Side-chain replacements in an antibody Fv against a Micromonosporaceae DUF3225 domain-containing protein

The starting design was an antibody Fv modelled across a helix and the neighbouring strands and loops of a DUF3225 domain-containing protein from Micromonosporaceae. However plausible they look, the structures and binding effects described here are predictions, not measurements.

Target sequence: MEIDRADVVAEVTTAFAGYEQALVDGDAERICGYFWDSDRTVRFGLADHQYGLEEQRKWRAAQPPLPPGRRLVDPVITTFGLDLAVVTTRFGYVGTAATGRQTQTWVRLPVGWRIVTAHVSEPLPAAPEV

Starting design: VH: EVQLVESGAEVKKPGSSVKVSCKASGYTFTDHSIHWVRQAPGQGLEWMGGINPRTGNTYYAQKFQGRVTITADESTSTAYMELSSLRSEDTAVYYCARDLGLDLDDEEVWGQGTTVTVSS VL: QSALTQPASVSGSLGQSVTISCTGTSSNLGKRNPASWYQQHPGKAPNLMIYETTRMSGVSNRFSGSKSGNTASLTISGLQAEDEADYYCSSYLVLNRYVFGGGTKLTVL

Structure prediction before any mutation:
Amino acid sequence: MEIDRADVVAEVTTAFAGYEQALVDGDAERICGYFWDSDRTVRFGLADHQYGLEEQRKWRAAQPPLPPGRRLVDPVITTFGLDLAVVTTRFGYVGTAATGRQTQTWVRLPVGWRIVTAHVSEPLPAAPEV
Amino acid sequence: EVQLVESGAEVKKPGSSVKVSCKASGYTFTDHSIHWVRQAPGQGLEWMGGINPRTGNTYYAQKFQGRVTITADESTSTAYMELSSLRSEDTAVYYCARDLGLDLDDEEVWGQGTTVTVSS
Amino acid sequence: QSALTQPASVSGSLGQSVTISCTGTSSNLGKRNPASWYQQHPGKAPNLMIYETTRMSGVSNRFSGSKSGNTASLTISGLQAEDEADYYCSSYLVLNRYVFGGGTKLTVL
């Protein structure tokens, strides 16, 4: 199994860039098009979760646009063979200090690269010490 | 104080390659991306690409894809831009710049520029 | 061709105001693509002046930025001789990519 084969990394980068643009644009239909169309697709958001793409379609249709100024911090794309990738990144908004984190598993399906699992989190506040 | 110091001027023949260095100081090198922007004589600014030193991820303008290679060496806090198959229209000043990041109080800092002249 | 369109030159008299435009498309200078403005004096590196509508530290409040539709604008009021320079807009594209406008030479009369 070849790790980070250059042409596979390039394919996933293009797909991930398309996803990020759809997200920034607030294009719910196009965002969902980057996910695996299955009842087995799982997404955990910061304050929400969706089991299956149909739950995500409903959820995204109800969401307001993201704030302006979204940037990714330290995105990492790792590919395993021809058909599997993991994309991790922090994200934030210019002018704020807080960042979140996201992990996505991408698989090459007959219809192209699709996110099969996604997880979004943010760091917990540091606990006070006595 | 944040500084980016670029390598000295270069004179090159068509068909050869040039590698410009950009040494960073005054901050944690892996905390910001480095971008390369060129400016031909009397012309505007042209973004060529960039690198995230922490991850090694590179980003290239479509125009330069296949001719430009951007690298970074964390141990020396230095980014590099190599442009191959040089033509006379590649004659320009080449700048490196540290991006703003998420903090608007952080500075965007530019190198002094490296003049590359391509002539036969 | 620059991805963003700026006028080649603008001029104004001391004390007056000028506005420099920067026009793109919905995909490269849309509502969610941050626009920035740079000033470049001859022989110097560009200097970031404005990110969206925010002035960078040390930038005079005579400089302001705005965006409407796919057009960003830089307005310089109370023109001074030292404002004579080249001005570039840029836009941030996702995944740390950028584009620049062709630049505008400001002449102070």

Residues are numbered sequentially along each chain, not by an antibody scheme. Heavy N52, R54 and T55 in CDR-H2 gathered around target D74, while heavy L102 in CDR-H3 lay against target R71, V73 and G92 to V94. Light V94 and L95 in CDR-L3 covered the target helix from F16 to V24.

The first candidate, light R32Y in CDR-L1, gave a large predicted loss and was dropped. The arginine had rested against target V24 and hydrogen-bonded to its backbone. With tyrosine, the complex could not be modelled reliably, so a poor fit of the rigid ring is only a guess at the cause.

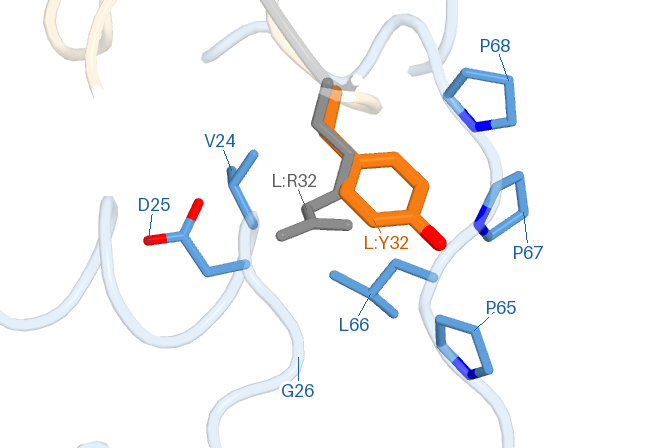
Light R32Y near target V24, D25 and L66, with the old side chain gray, the new one orange and target residues blue. Throughout, dashed lines are the polar contacts of just the one model drawn; some don't hold up in repeat predictions, and the text doesn't count them.

Heavy N57F in CDR-H2 was favored by the calculation. The asparagine had hydrogen-bonded to the backbone of target P75, whereas the phenylalanine lay against both P75 and I77. Covering these nonpolar side chains was probably worth more than a hydrogen bond that water could also supply. This candidate became the running best.

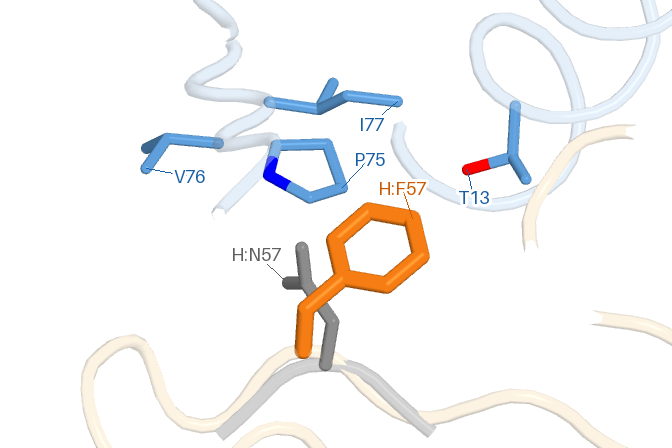
Heavy N57F with target P75, V76 and I77.

Light Y51P, in the framework, left predicted affinity about the same and was not kept. The tyrosine had touched target V94, and proline made no lasting contact. CDR-L1 also rearranged: light R32 left target V24 and L66 for a salt bridge with D25, light K31 met target D25, and light N33 bonded to the backbone of target G69. These gains may have offset the losses.

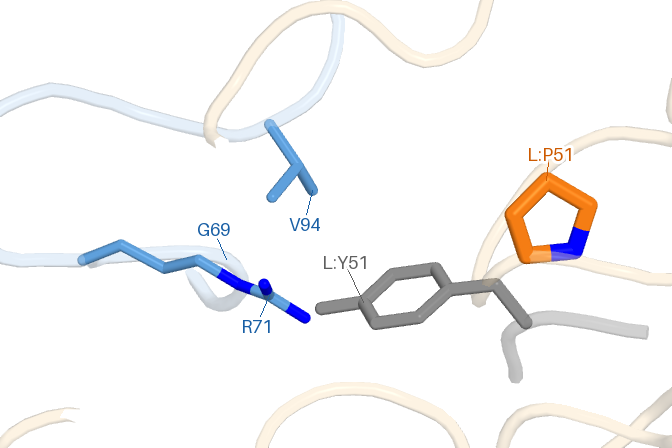
Light Y51P with target G69, R71 and V94.

With heavy F57T, predicted affinity fell. Threonine restored the hydrogen bond to the backbone of target P75 but gave up the ring's packing against P75 and I77. This again suggested that the patch rewards nonpolar coverage over a small polar partner, and phenylalanine stayed.

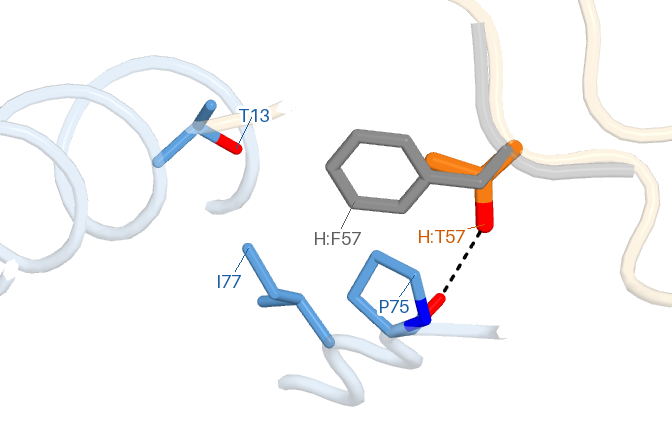
Heavy F57T beside target T13, P75 and I77.

Light R32N produced a predicted gain. In the running best, the arginine touched target V24 but directed its hydrogen bond to the backbone of target L66. Asparagine both touched V24 and bonded to that residue's backbone. A short amide may serve this spot with less loss of flexibility than a long, charged side chain. The replacement was carried forward alongside heavy F57.

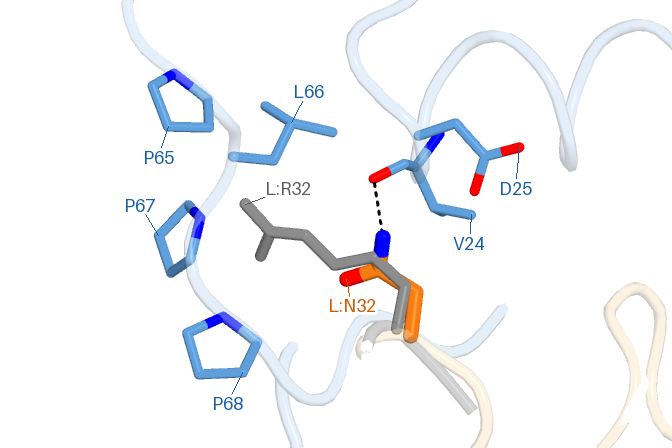
Light R32N with target V24, D25 and L66.

Heavy F57Y was computed to be unfavorable. Tyrosine covered target P75 and I77 as phenylalanine had, but nearby heavy T55 lost a hydrogen bond to the P75 backbone. The added hydroxyl may have nudged the loop or been costly to withdraw from water. The running best kept phenylalanine.

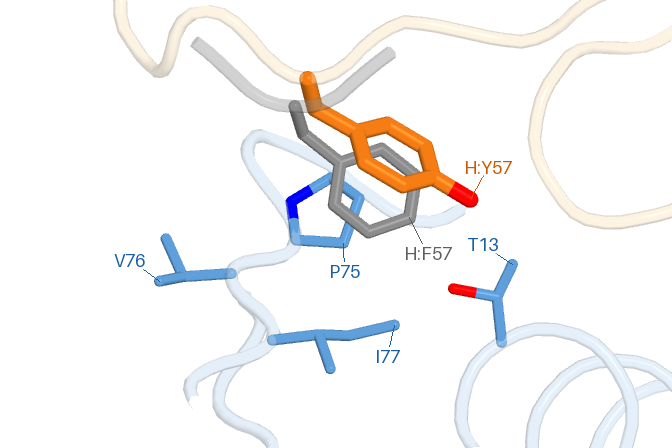
Heavy F57Y beside target P75, V76 and I77.

The calculation was largely indifferent to light R97L in CDR-L3. The arginine had only grazed target T13 and A17 on the helix, and leucine found no stable partner. Contacts of heavy L102 with target Y93 and of light V94 with target A17 also lapsed, apparently at little cost. The position seemed peripheral, and arginine was retained.

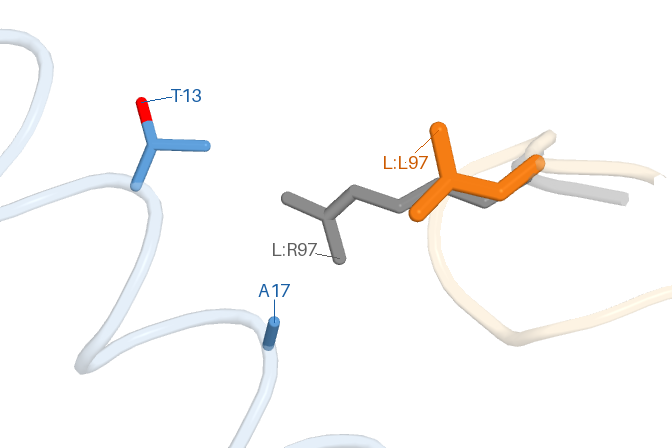
Light R97L near target T13 and A17.

Light Y51K was expected to reduce affinity sharply and was set aside. The tyrosine had leaned on target V94, but the lysine candidate yielded no trustworthy binding geometry. Since proline had been tolerated here, losing the ring is an unlikely explanation by itself. A positive charge near nonpolar V94 and positive R71 of the target may have been the problem, though no contacts were available to confirm it.

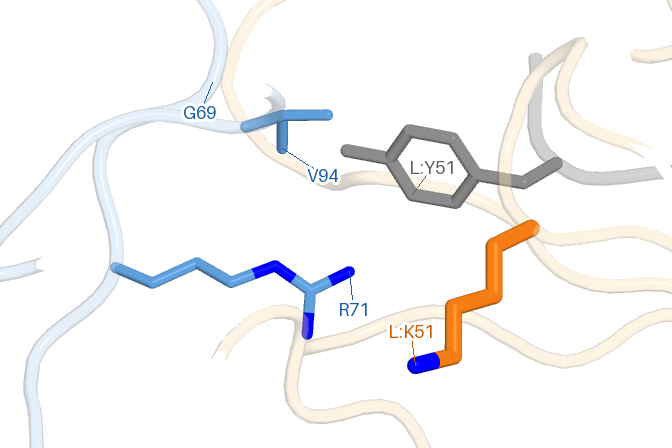
Light Y51K with target G69, R71 and V94.

Predicted affinity rose with heavy S33E in CDR-H1. Serine had made no consistent contact, and glutamate only brushed target P75. Around it, however, heavy Y59 and light L95 settled against P75 and light N96 bonded to the backbone of target L72, while heavy R54 lost its packing against target D74 but kept the salt bridge. The benefit may therefore have been indirect, through charge or a small shift in how the Fv sat. Heavy E33 joined the running best.

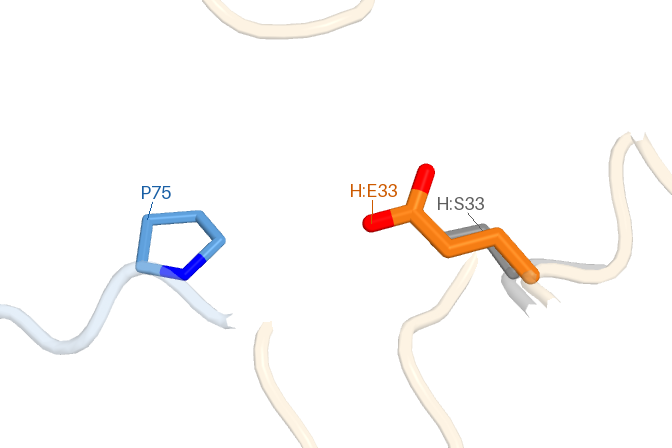
Heavy S33E near target P75.

Light S26T in CDR-L1 brought neither a predicted gain nor a loss of any note. Neither residue engaged the target, so the extra methyl group presumably had nothing to act on. Serine stayed.

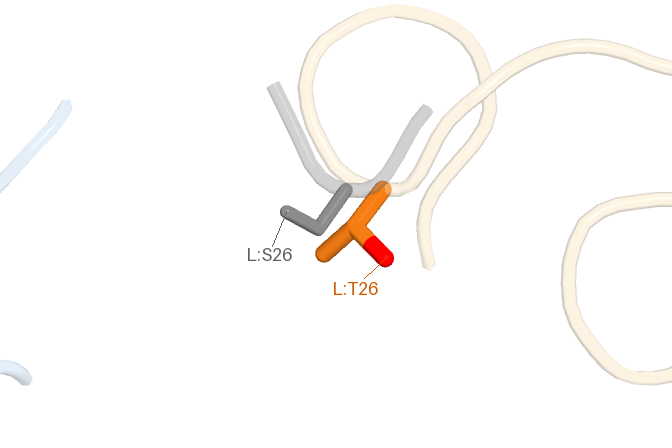
Light S26T, with no target residue close enough to be drawn.

Heavy N52K in CDR-H2 was strongly disfavored by the calculation. Asparagine had hydrogen-bonded to target D74, whereas lysine merely lay against it, without a salt bridge. Opposite charges need suitable geometry to pair, and lysine was probably too long to place its amine well, particularly with heavy R54 already serving that aspartate. Asparagine was kept.

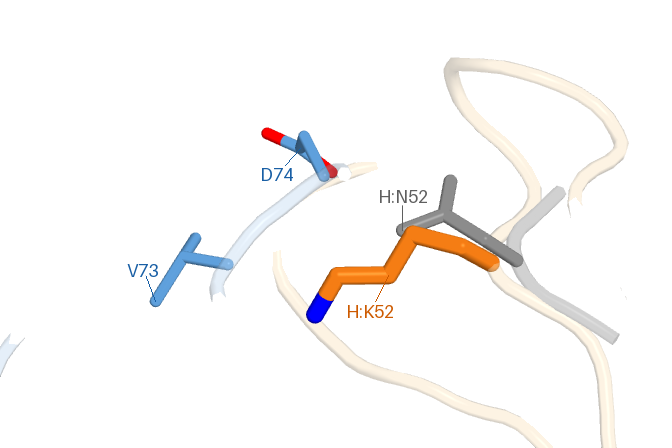
Heavy N52K with target V73 and D74.

For light L95Y in CDR-L3, predicted affinity fell steeply. Leucine had bridged target F16 and A17 on the helix and P75 on the adjacent loop. Tyrosine kept the helix contacts and reached target T13 and L72, but lost P75. The larger, hydroxyl-bearing ring probably fitted this nonpolar site poorly despite its wider reach, and leucine remained.

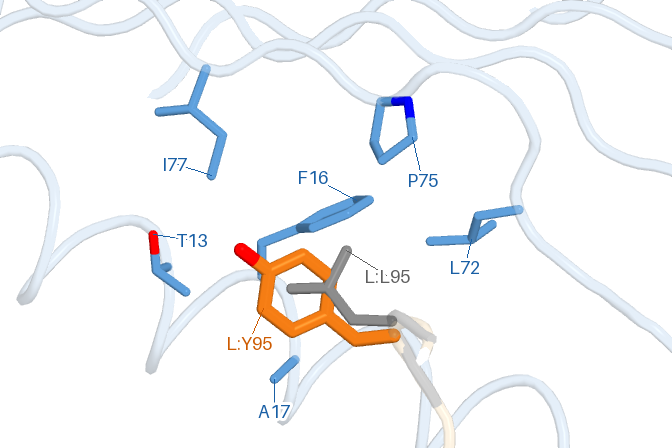
Light L95Y among target T13, F16, A17, L72 and P75.

Heavy E33D was computed to be roughly neutral, so glutamate stayed. The shorter aspartate no longer reached target P75, and heavy Y59 and light L95 lost their contacts with it too. Those contacts were thus unlikely to explain the earlier predicted gain at this position. The negative charge shared by both acids is a more consistent explanation, though neither formed a salt bridge with the target.

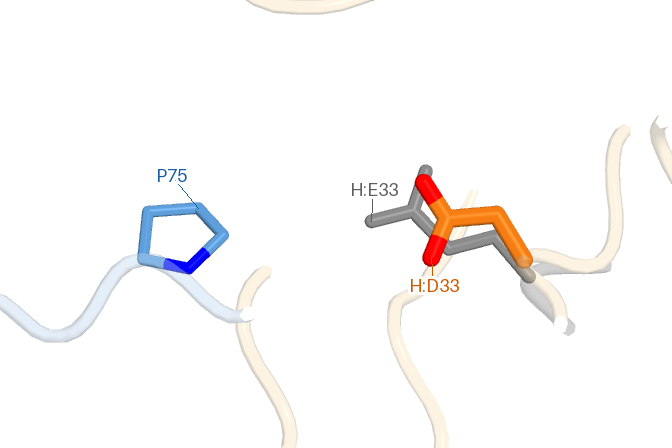
Heavy E33D near target P75.

Light Y98D in CDR-L3 made little difference to predicted affinity and was not adopted. The tyrosine's hydrogen bond to target R71 disappeared, and the short aspartate did not pair with the arginine in its place. That bond apparently contributed little, or a more distant charge attraction made up for it.

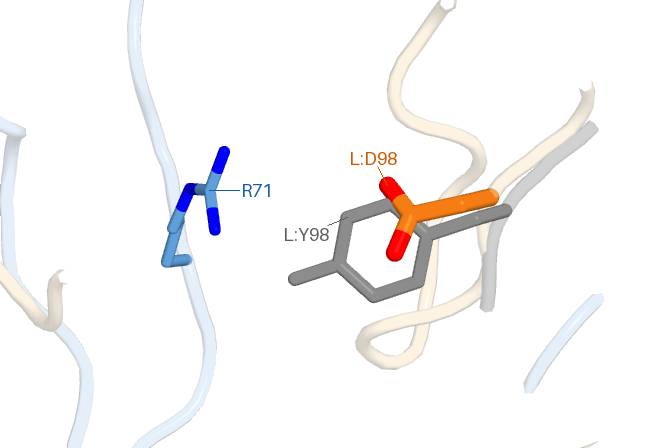
Light Y98D with target R71.

The best design overall carried heavy N57F, light R32N and heavy S33E. Together they gave a large predicted gain over the start, with a confidently modelled interface.

Final design: VH: EVQLVESGAEVKKPGSSVKVSCKASGYTFTDHEIHWVRQAPGQGLEWMGGINPRTGFTYYAQKFQGRVTITADESTSTAYMELSSLRSEDTAVYYCARDLGLDLDDEEVWGQGTTVTVSS VL: QSALTQPASVSGSLGQSVTISCTGTSSNLGKNNPASWYQQHPGKAPNLMIYETTRMSGVSNRFSGSKSGNTASLTISGLQAEDEADYYCSSYLVLNRYVFGGGTKLTVL

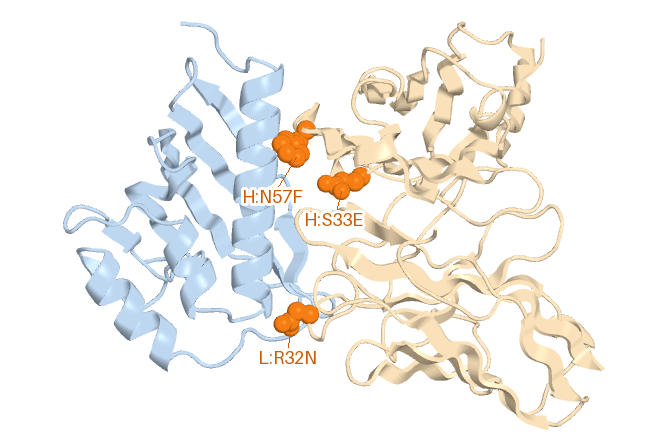
The whole final complex, with the target pale blue, the binder pale orange and the side chains that differ from the start as orange spheres.

Against this target, the predictions favor well-fitted nonpolar packing flanked by short hydrogen-bonding side chains. That means phenylalanine at heavy 57 over target P75 and I77, leucine at light 95 against target F16 and A17, and asparagines at heavy 52 and light 32 for target D74 and the V24 backbone, respectively. Either acidic residue suits heavy 33. Heavy R54 on target D74, heavy L102 on the strands and light V94 on the helix also carry the modelled interface, though none was varied.

The predictions argue against lysine at heavy 52 or light 51, tyrosine at light 32 or 95, and small polar residues or tyrosine at heavy 57. Light 26, 97 and 98 each tolerated the one replacement tried, without predicted benefit.